Editing an antibody Fv against the hydrogenase assembly protein HypC

The target is HypC, a small bacterial protein involved in hydrogenase assembly. The site spans several strands, a short turn between two of them, and a C-terminal helix rich in leucine and glutamate. All structures and effects on binding described here are computed, not measured.

Target sequence: MCLAIPSEIVEIRDQTATIDLAGVRREVSLLLLPEEASVGDYVLVHAGFAIQKIDKEAAEETLLLLEEIAAKENA

Starting Fv: VH: QVQLVQSGAEVKKPGASVKVSCKAFGYTSLSAAIHWVRQAPGQGLEWVGWIIPVIGETNYAQKFQGRVTMTRDTSISTAYMELSRLRSDDTAVYYCARSAKGSDGTWFIGYWGQGTMVTVSS VL: DIQMTQSPSSVSASVGDRVTIACRASQSVSSFLNWYQQRPGKAPQLLIYAASRLASGVPSRFSGSGSGTDFTLTINSLQPEDFATYYCQQDRSETSTFGGGTKLEIK

A model of the two together, with the target as the first chain:
């Protein structure tokens, strides 16, 4: 399943960000993000790109929904 | 506080497989990554891989690609690591370890299971 | 993969001494560097995260410093219970790696 996953930006260098999801870090490109990003922002990530900023509450709700989906698929 | 309890020791023959479980108890277990780390007798810590339980995504150290599978059952807060085609140099204590987020918002690997001894011998 | 090199591999010291353990990364890990203590027969325990932040319950005689590629764990006023093996670990990248460990023996 290919999902846009919410993640927190923890470091920015040029057009690259280090993002954190669940304590796992990876680099993503900011080249497709239509607005300026800052450390602490939440972004949706797809295919190695940040594609949209979202607020923290929306990111948390999305993760809870994904958790519910995962639990139902296993049941 | 979060507590990780692993399944009991295993003795296996070369060529077999082993599946180790890691059950989380306590405050919350749902969104944090679970790492697997092993330690051969008298040796250092070796990272095996991680799983992100909420989405089921995994990543394995190159050395274990093709032999390790990490899974989870979110309904019972349990992660699993299965290692196949065992050989004697897979003899080690296998630990699970869970990421946590502090009140300062910083992620760290803060909770370790007690370890599961896997012995591979003829 | 990011390689982590620890030095020394072992050290002998007396109670009350100051001990310094070094960890070097093959490429920058920023401040995403953790330190663990492992006593014989026990699981590792987190001492330091994010290079310099002391984990809850860890005595203040432990401190961490560094960023980028060079990191140091310092133990001030060594105590008998500090006899253990110490590991650094990077969690900057998608893969994680541990240093080879430093065995601290109390003389």
């Amino acid at each position: 399943m290919c999902l846009a996953i919410p993640s927190e930006i923890v470091e920015i260098r040029d057009q690259t960000a280090t993002i954190d999801l669940a304590g796992v870090r990876r680099e993503v490109s900011l080249l497709l993000l239509p607005e300026e990003a800052s450390v602490g922002d939440y972004v949706l990530v797809h295919a190695g790109f940040a594609i949209q900023k979202i607020d923290k509450e929306a990111a948390e709700e999305t993760l809870l929904l994904l958790e519910e989906i995962a639990a139902k698929e296993n049941a | 506080q979060v507590q990780l309890v692993q399944s009991g020791a295993e003795v296996k023959k070369p060529g077999a497989s082993v599946k180790v479980s890691c059950k989380a108890f306590g405050y919350t277990s749902l969104s944090a990554a679970i790492h697997w780390v092993r330690q051969a007798p008298g040796q250092g810590l070796e990272w095996v891989g991680w799983i992100i339980p909420v989405i089921g995504e995994t990543n394995y150290a190159q050395k274990f690609q093709g032999r390790v599978t990490m899974t989870r059952d979110t309904s019972i807060s349990t992660a699993y690591m299965e290692l196949s085609r065992l050989r004697s140099d897979d003899t080690a204590v296998y630990y699970c370890a869970r990421s946590a987020k502090g009140s300062d918002g910083t992620w760290f690997i803060g909770y370790w299971g007690q370890g599961t001894m896997v012995t591979v011998s003829s | 993969d990011i390689q982590m090199t620890q030095s020394p591999s072992s050290v002998s010291a007396s109670v009350g001494d100051r001990v310094t353990i070094a960890c070097r990364a093959s490429q920058s890990v920023s401040s995403f560097l953790n330190w663990y203590q492992q006593r014989p027969g026990k699981a590792p325990q987190l001492l330091i995260y994010a290079a310099s932040r002391l984990a809850s319950g860890v005595p203040s005689r432990f401190s961490g410093s560094g960023s980028g590629t060079d990191f140091t764990l310092t133990i001030n006023s060594l105590q008998p219970e500090d006899f253990a093996t110490y590991y650094c670990q990077q969690d900057r990248s998608e893969t994680s790696t541990f240093g080879g460990g430093t065995k601290l023996e109390i003389k």

Numbering is sequential along each chain and follows no antibody scheme. Initially, heavy-chain A33, W50, I52 and W107 surround the target turn at A22 and G23, while heavy-chain L30 and V54 reach the helix. Light-chain F32, D91 and E94 converge on target R25. Each round is compared with the working design, the best so far, and edits are discarded unless stated otherwise.

Bearing heavy-chain S99L with light-chain S30D and F32V in round 1, the binder is predicted to bind less strongly. The leucine rests against target G23, but light-chain position 30 loses its hydrogen bond to target E11, and the valine gives up most of the phenylalanine's packing against target V10 and R25. Backbone hydrogen bonds to target R25 also disappear. The cost cannot be assigned to one edit.

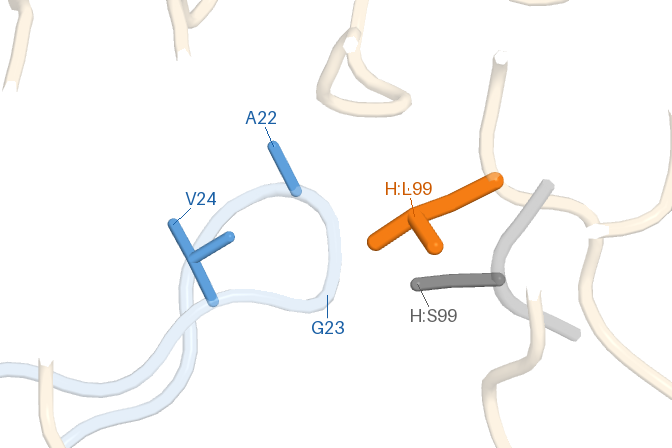
Heavy-chain S99L beside target A22, G23 and V24, with the old side chain gray, the new one orange and target residues blue. The close-ups each come from a single predicted structure, whose polar contacts are dashed; the text counts only contacts that most of the models share.

In the round 2 variant, heavy-chain W50F with light-chain F32D, the modelled interaction is weakened. The smaller heavy-chain ring still covers target V24. The aspartate forms a salt bridge with target R25 but leaves V10, and neighboring light-chain links to target E11 and E27 are lost. The new charge pair apparently does not compensate.

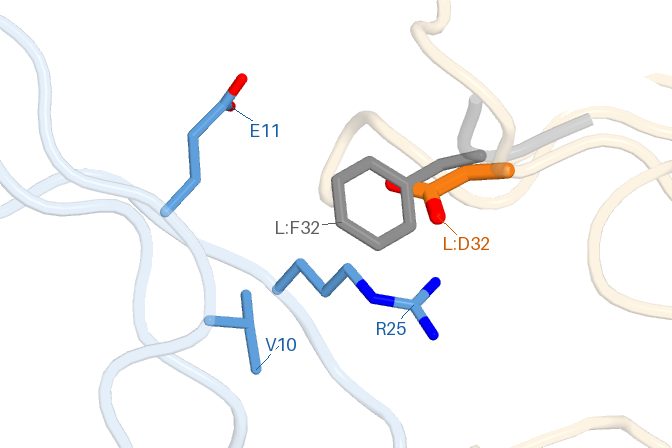
Light-chain F32D with target V10, E11 and R25.

Round 3 alters the binder by heavy-chain S29R and light-chain T95Y and S96I. Its predicted grip is tightened, and all three edits enter the working design. Where serine had no stable partner, the CDR-H1 arginine reaches the acidic helix and forms salt bridges with target E60 and E67. Neither light-chain position holds a lasting contact before or after, so arginine is the likeliest contributor, although it is not tested alone.

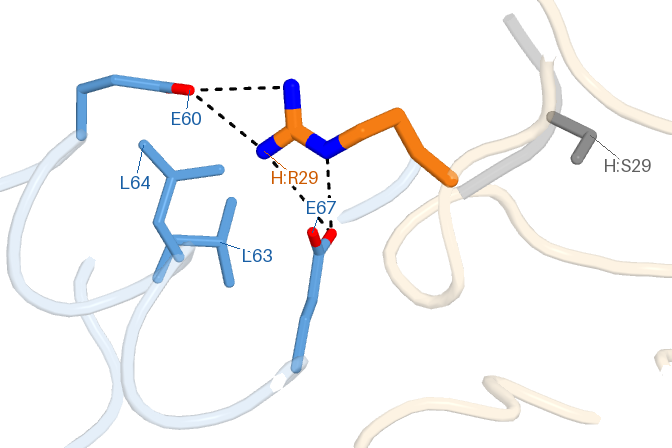
Heavy-chain S29R with target E60, L63, L64 and E67.

Carrying heavy-chain S31N and G56D in round 4, the binder is expected to attach more firmly, and both edits are kept. The asparagine trades serine's hydrogen bonds to target E67 for glancing contact with A22, L63 and E67, while heavy-chain position 56 stays off the target. Heavy-chain T74, in the framework, gains a hydrogen bond to target N74, but some packing is lost elsewhere. These contacts do not clearly explain the gain.

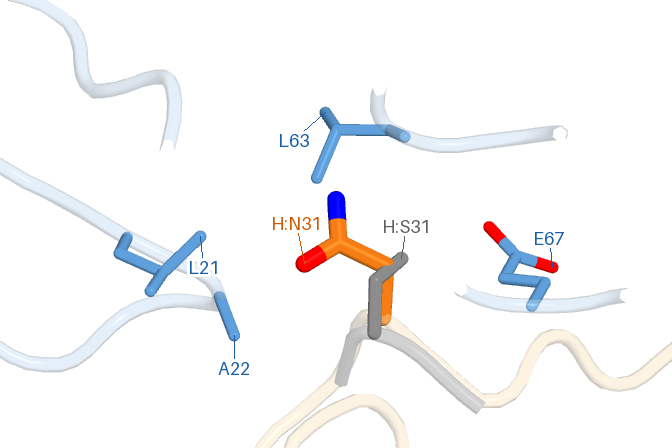
Heavy-chain S31N with target L21, A22, L63 and E67.

With heavy-chain N31D and W50D and light-chain S93N in round 5, the modelled complex appears about as stable as the working design. Heavy-chain D31 sits near the like charge of target E67, heavy-chain D50 loses most of the packing on target V24, and light-chain position 93 remains peripheral. Such changes look unfavorable, but new contacts, including heavy-chain I55 against target I5, may offset them.

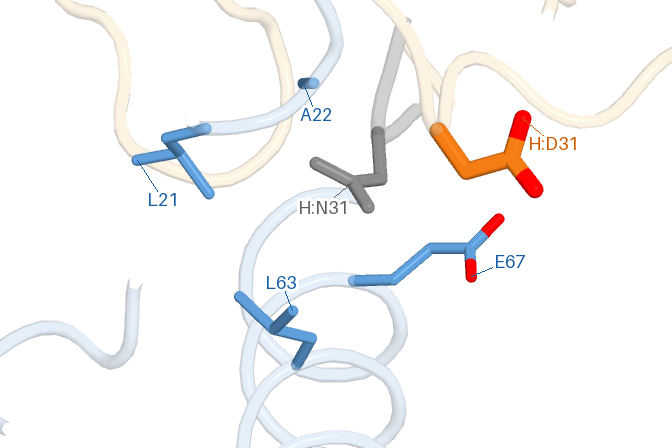
Heavy-chain N31D with target L21, A22, L63 and E67.

Bearing light-chain D91W, S93Q and E94Q in round 6, the binder is predicted to bind far less strongly. Tryptophan lies against target R25 without the aspartate's salt bridge or backbone hydrogen bond, and light-chain position 94 loses its main-chain pairing with that residue. Heavy-chain W107 also loses its bond there. Together, these CDR-L3 edits seem to dismantle the polar network holding the target strand.

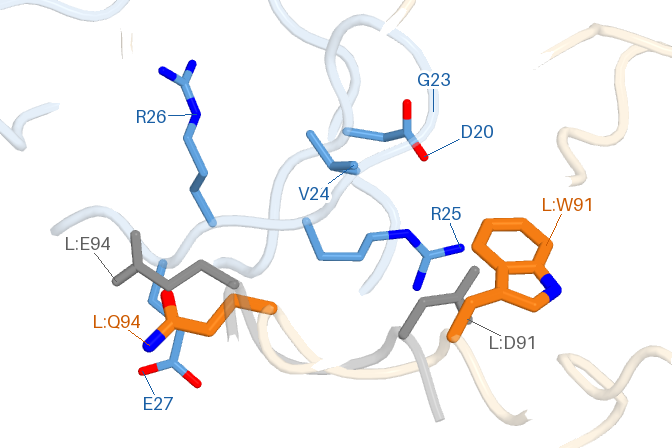
Light-chain D91W and E94Q with target D20 and G23 through E27.

In the light-chain S31R variant of round 7, the computed interaction is essentially preserved. The CDR-L1 serine makes no sustained contact, and arginine only grazes target V10. With no salt bridge formed, the added charge seems to contribute little.

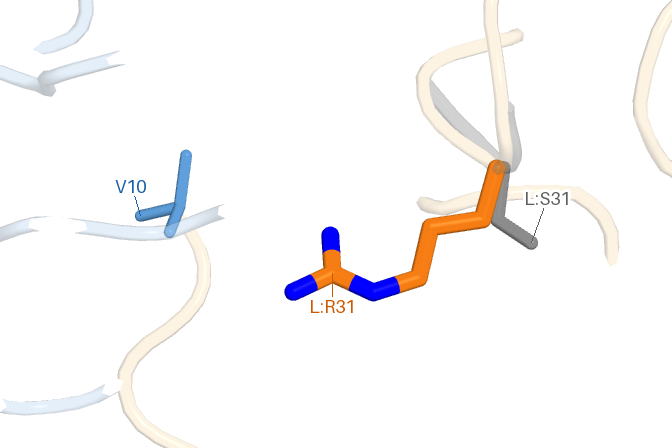
Light-chain S31R with target V10.

Round 8 alters the binder by heavy-chain K101R and light-chain R92K. Its predicted grip stays much as it was. The CDR-H3 arginine turns marginal contacts into a salt bridge with target E8 and a hydrogen bond to Y42. The light-chain lysine retains the salt bridges to target E11 and E27 and the hydrogen bond to T18, suggesting that either cation serves there. The extra contacts bring no net benefit.

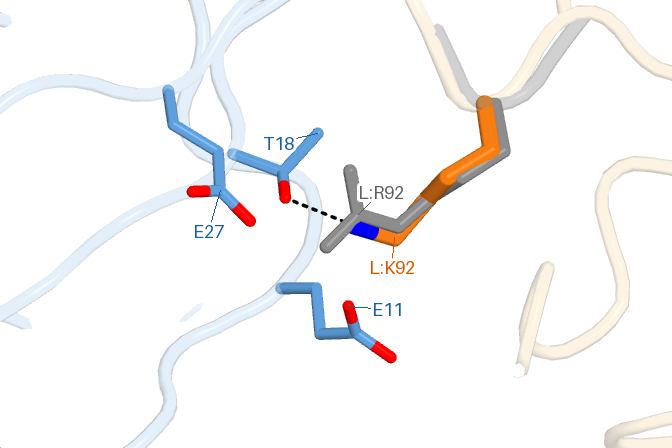
Light-chain R92K with target E11, T18 and E27.

Carrying heavy-chain A33N and I55L and light-chain F32A in round 9, the binder is expected to attach far less firmly. It cannot be placed reliably on the target, so the new contacts are unknown. Beforehand, heavy-chain A33 pairs with the backbone of target A22, and light-chain F32 covers target V10 and R25. Crowding at the turn and loss of the ring are both possible causes.

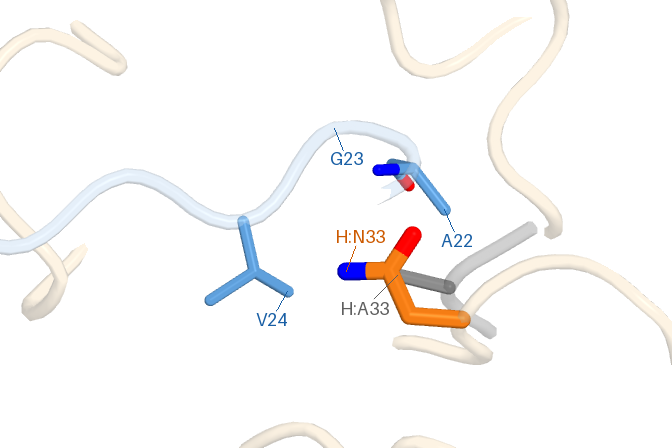
Heavy-chain A33N with target A22, G23 and V24.

With heavy-chain S99Y alone in round 10, the modelled complex appears less stable than the working design. The CDR-H3 serine only brushes target A22 and G23, whereas tyrosine presses against G23. Although contacts are gained elsewhere, the result suggests that the space beside this turn suits a small side chain, consistent with round 1.

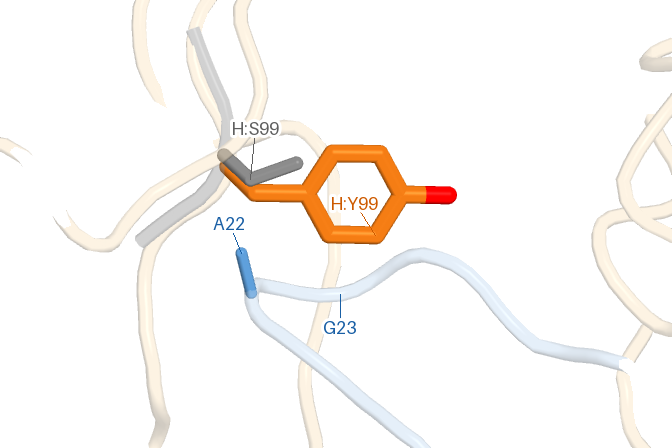
Heavy-chain S99Y with target A22 and G23.

Bearing heavy-chain W50S and W107Y and light-chain F32I in round 11, the binder is predicted to bind far less strongly. Tyrosine reproduces the contacts of heavy-chain W107, but serine no longer reaches target V24 and isoleucine misses target V10. Because round 5 tolerates the loss of heavy-chain W50, suspicion falls on the light-chain edit or on the combination.

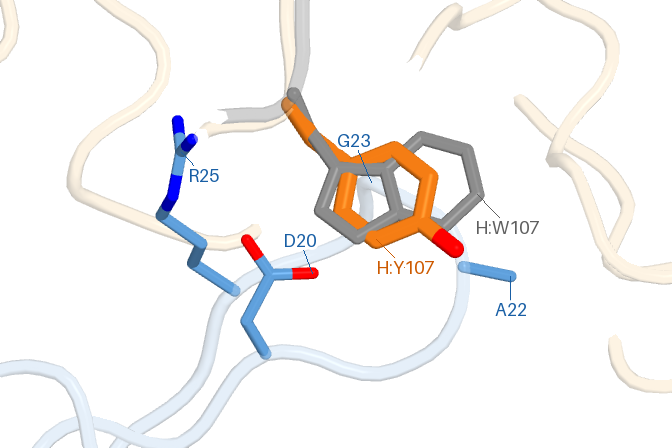
Heavy-chain W107Y with target D20, A22, G23 and R25.

In the round 12 variant, heavy-chain W107K with light-chain D91R, the modelled interaction is weakened. Both new side chains form salt bridges with target D20. However, lysine loses the packing on target A22 and the backbone hydrogen bond to R25, and arginine puts a positive charge beside target R25 where aspartate had complemented it. Light-chain R92 also releases target T18 and E27. These losses probably outweigh the new pairings.

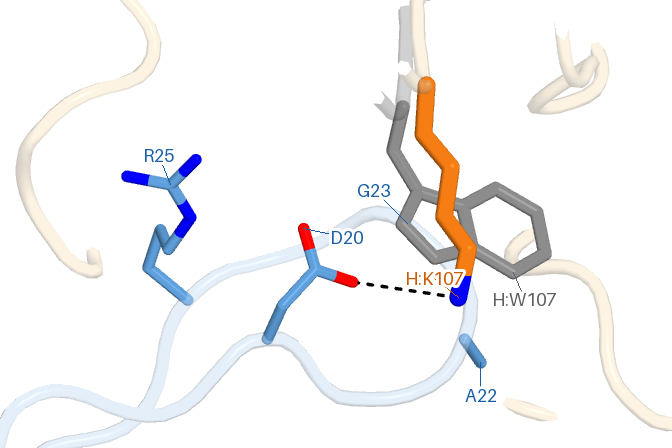
Heavy-chain W107K with target D20, A22, G23 and R25.

Round 13 alters the binder by heavy-chain A32L and S99N. Its predicted grip is loosened. Leucine, like alanine, scarcely meets target A22. Asparagine comes closer than serine, bonding to the backbone of target A22 and resting on G23. The edits are not separated, but the result again fits a size limit at heavy-chain position 99.

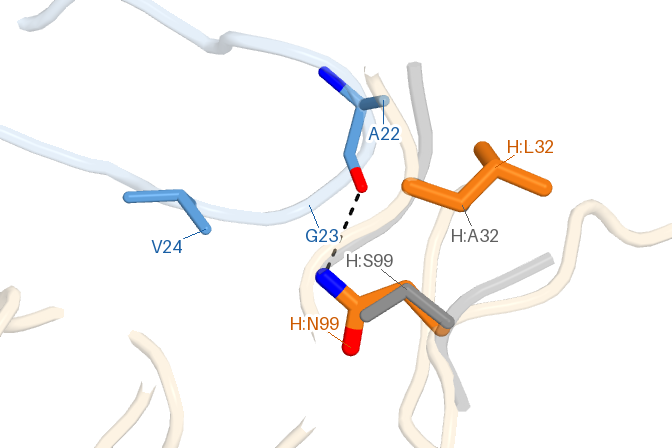
Heavy-chain S99N and A32L with target A22, G23 and V24.

Carrying heavy-chain W107H in round 14, the binder is expected to attach about as firmly. Histidine keeps the packing against target D20, A22 and G23 and the backbone hydrogen bond to R25, and adds a hydrogen bond to D20. A smaller flat ring thus seems sufficient to cover the turn.

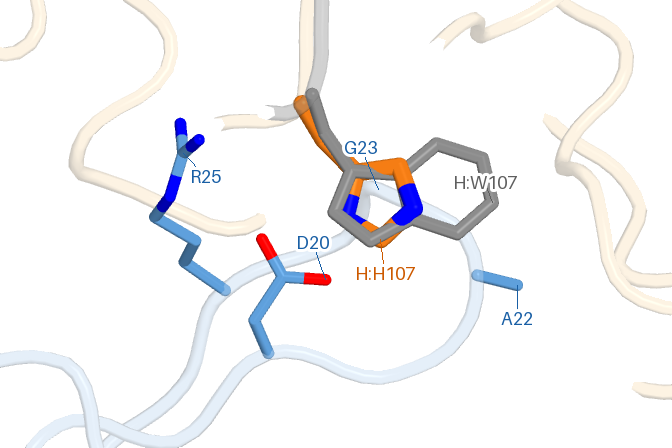
Heavy-chain W107H with target D20, A22, G23 and R25.

With light-chain S30D, F32M and S93G in round 15, the modelled complex appears less stable than the working design. Aspartate replaces a hydrogen bond to target E11 with a likely repulsion, and methionine contacts target R25 but not V10. Glycine remains as peripheral as serine. Heavy-chain W107 also loses contacts with target D20 and R25, as in round 1, which edits the same CDR-L1 positions.

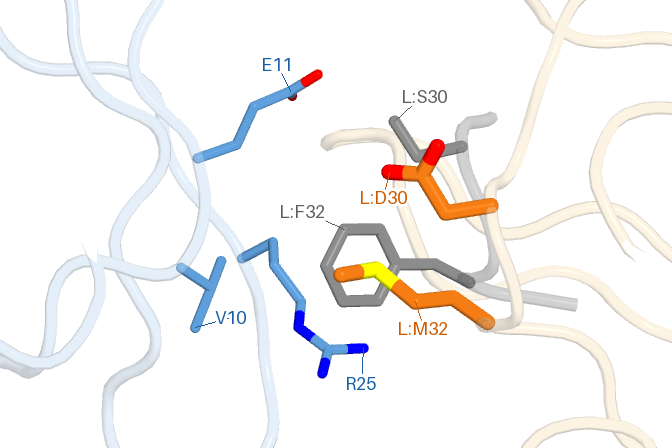
Light-chain F32M and S30D with target V10, E11 and R25.

Bearing heavy-chain P53L in round 16, the binder is predicted to bind more strongly, and the edit is kept. Proline skims target A70 and leucine has no persistent contact, so the effect is probably indirect, perhaps a resettling of CDR-H2. Heavy-chain I52 shifts from target A22 to L21, heavy-chain S99 replaces A33 in bonding to the backbone of target A22, and heavy-chain W107 loses its bond to target R25.

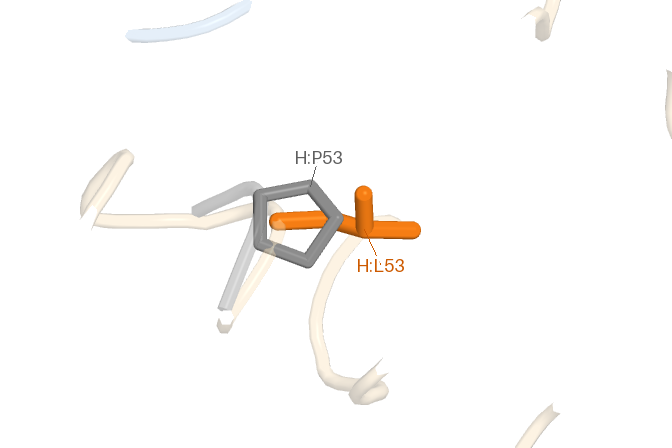
Heavy-chain P53L, with no target residue near enough to be drawn.

This variant is the overall best and is predicted to bind far better than the starting Fv. It carries heavy-chain S29R, S31N, P53L and G56D, and light-chain T95Y and S96I.

Final Fv: VH: QVQLVQSGAEVKKPGASVKVSCKAFGYTRLNAAIHWVRQAPGQGLEWVGWIILVIDETNYAQKFQGRVTMTRDTSISTAYMELSRLRSDDTAVYYCARSAKGSDGTWFIGYWGQGTMVTVSS VL: DIQMTQSPSSVSASVGDRVTIACRASQSVSSFLNWYQQRPGKAPQLLIYAASRLASGVPSRFSGSGSGTDFTLTINSLQPEDFATYYCQQDRSEYITFGGGTKLEIK

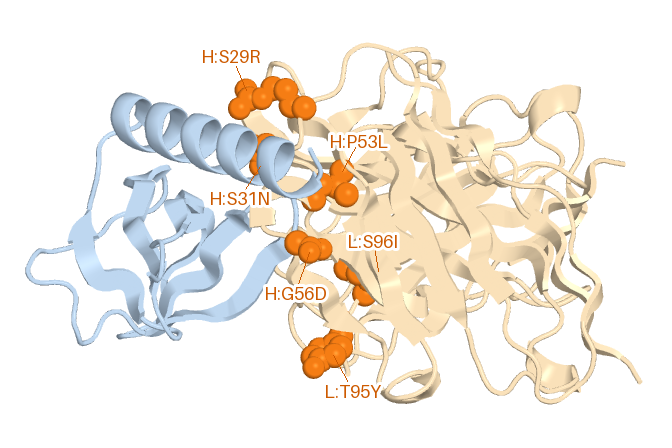
The final complex, with the target pale blue, the binder pale orange and side chains that differ from the start as orange spheres.

Along the target strands, the predictions favor complementary charges and aromatic packing. Target R25 is best met by aspartate at light-chain position 91, backbone pairing from light-chain E94, and the ring of light-chain F32, which also covers target V10. Every variant replacing light-chain D91 or F32 fares worse, although always alongside other edits. Target E11 and E27 accept arginine or lysine at light-chain position 92, with a neutral hydrogen-bonding side chain at light-chain position 30.

At the target turn, the predictions favor a small serine at heavy-chain position 99 and a ring, tryptophan or histidine, at heavy-chain position 107. Hydrophobic heavy-chain I52, V54 and I55 cover the nonpolar surface nearby, and leucine is preferred to proline at heavy-chain position 53. The helix glutamates appear to suit arginine at heavy-chain position 29. The changes to avoid are added bulk at heavy-chain position 99, loss of the light-chain F32 ring, and like charges beside target E11 or R25, even when they bring a new contact.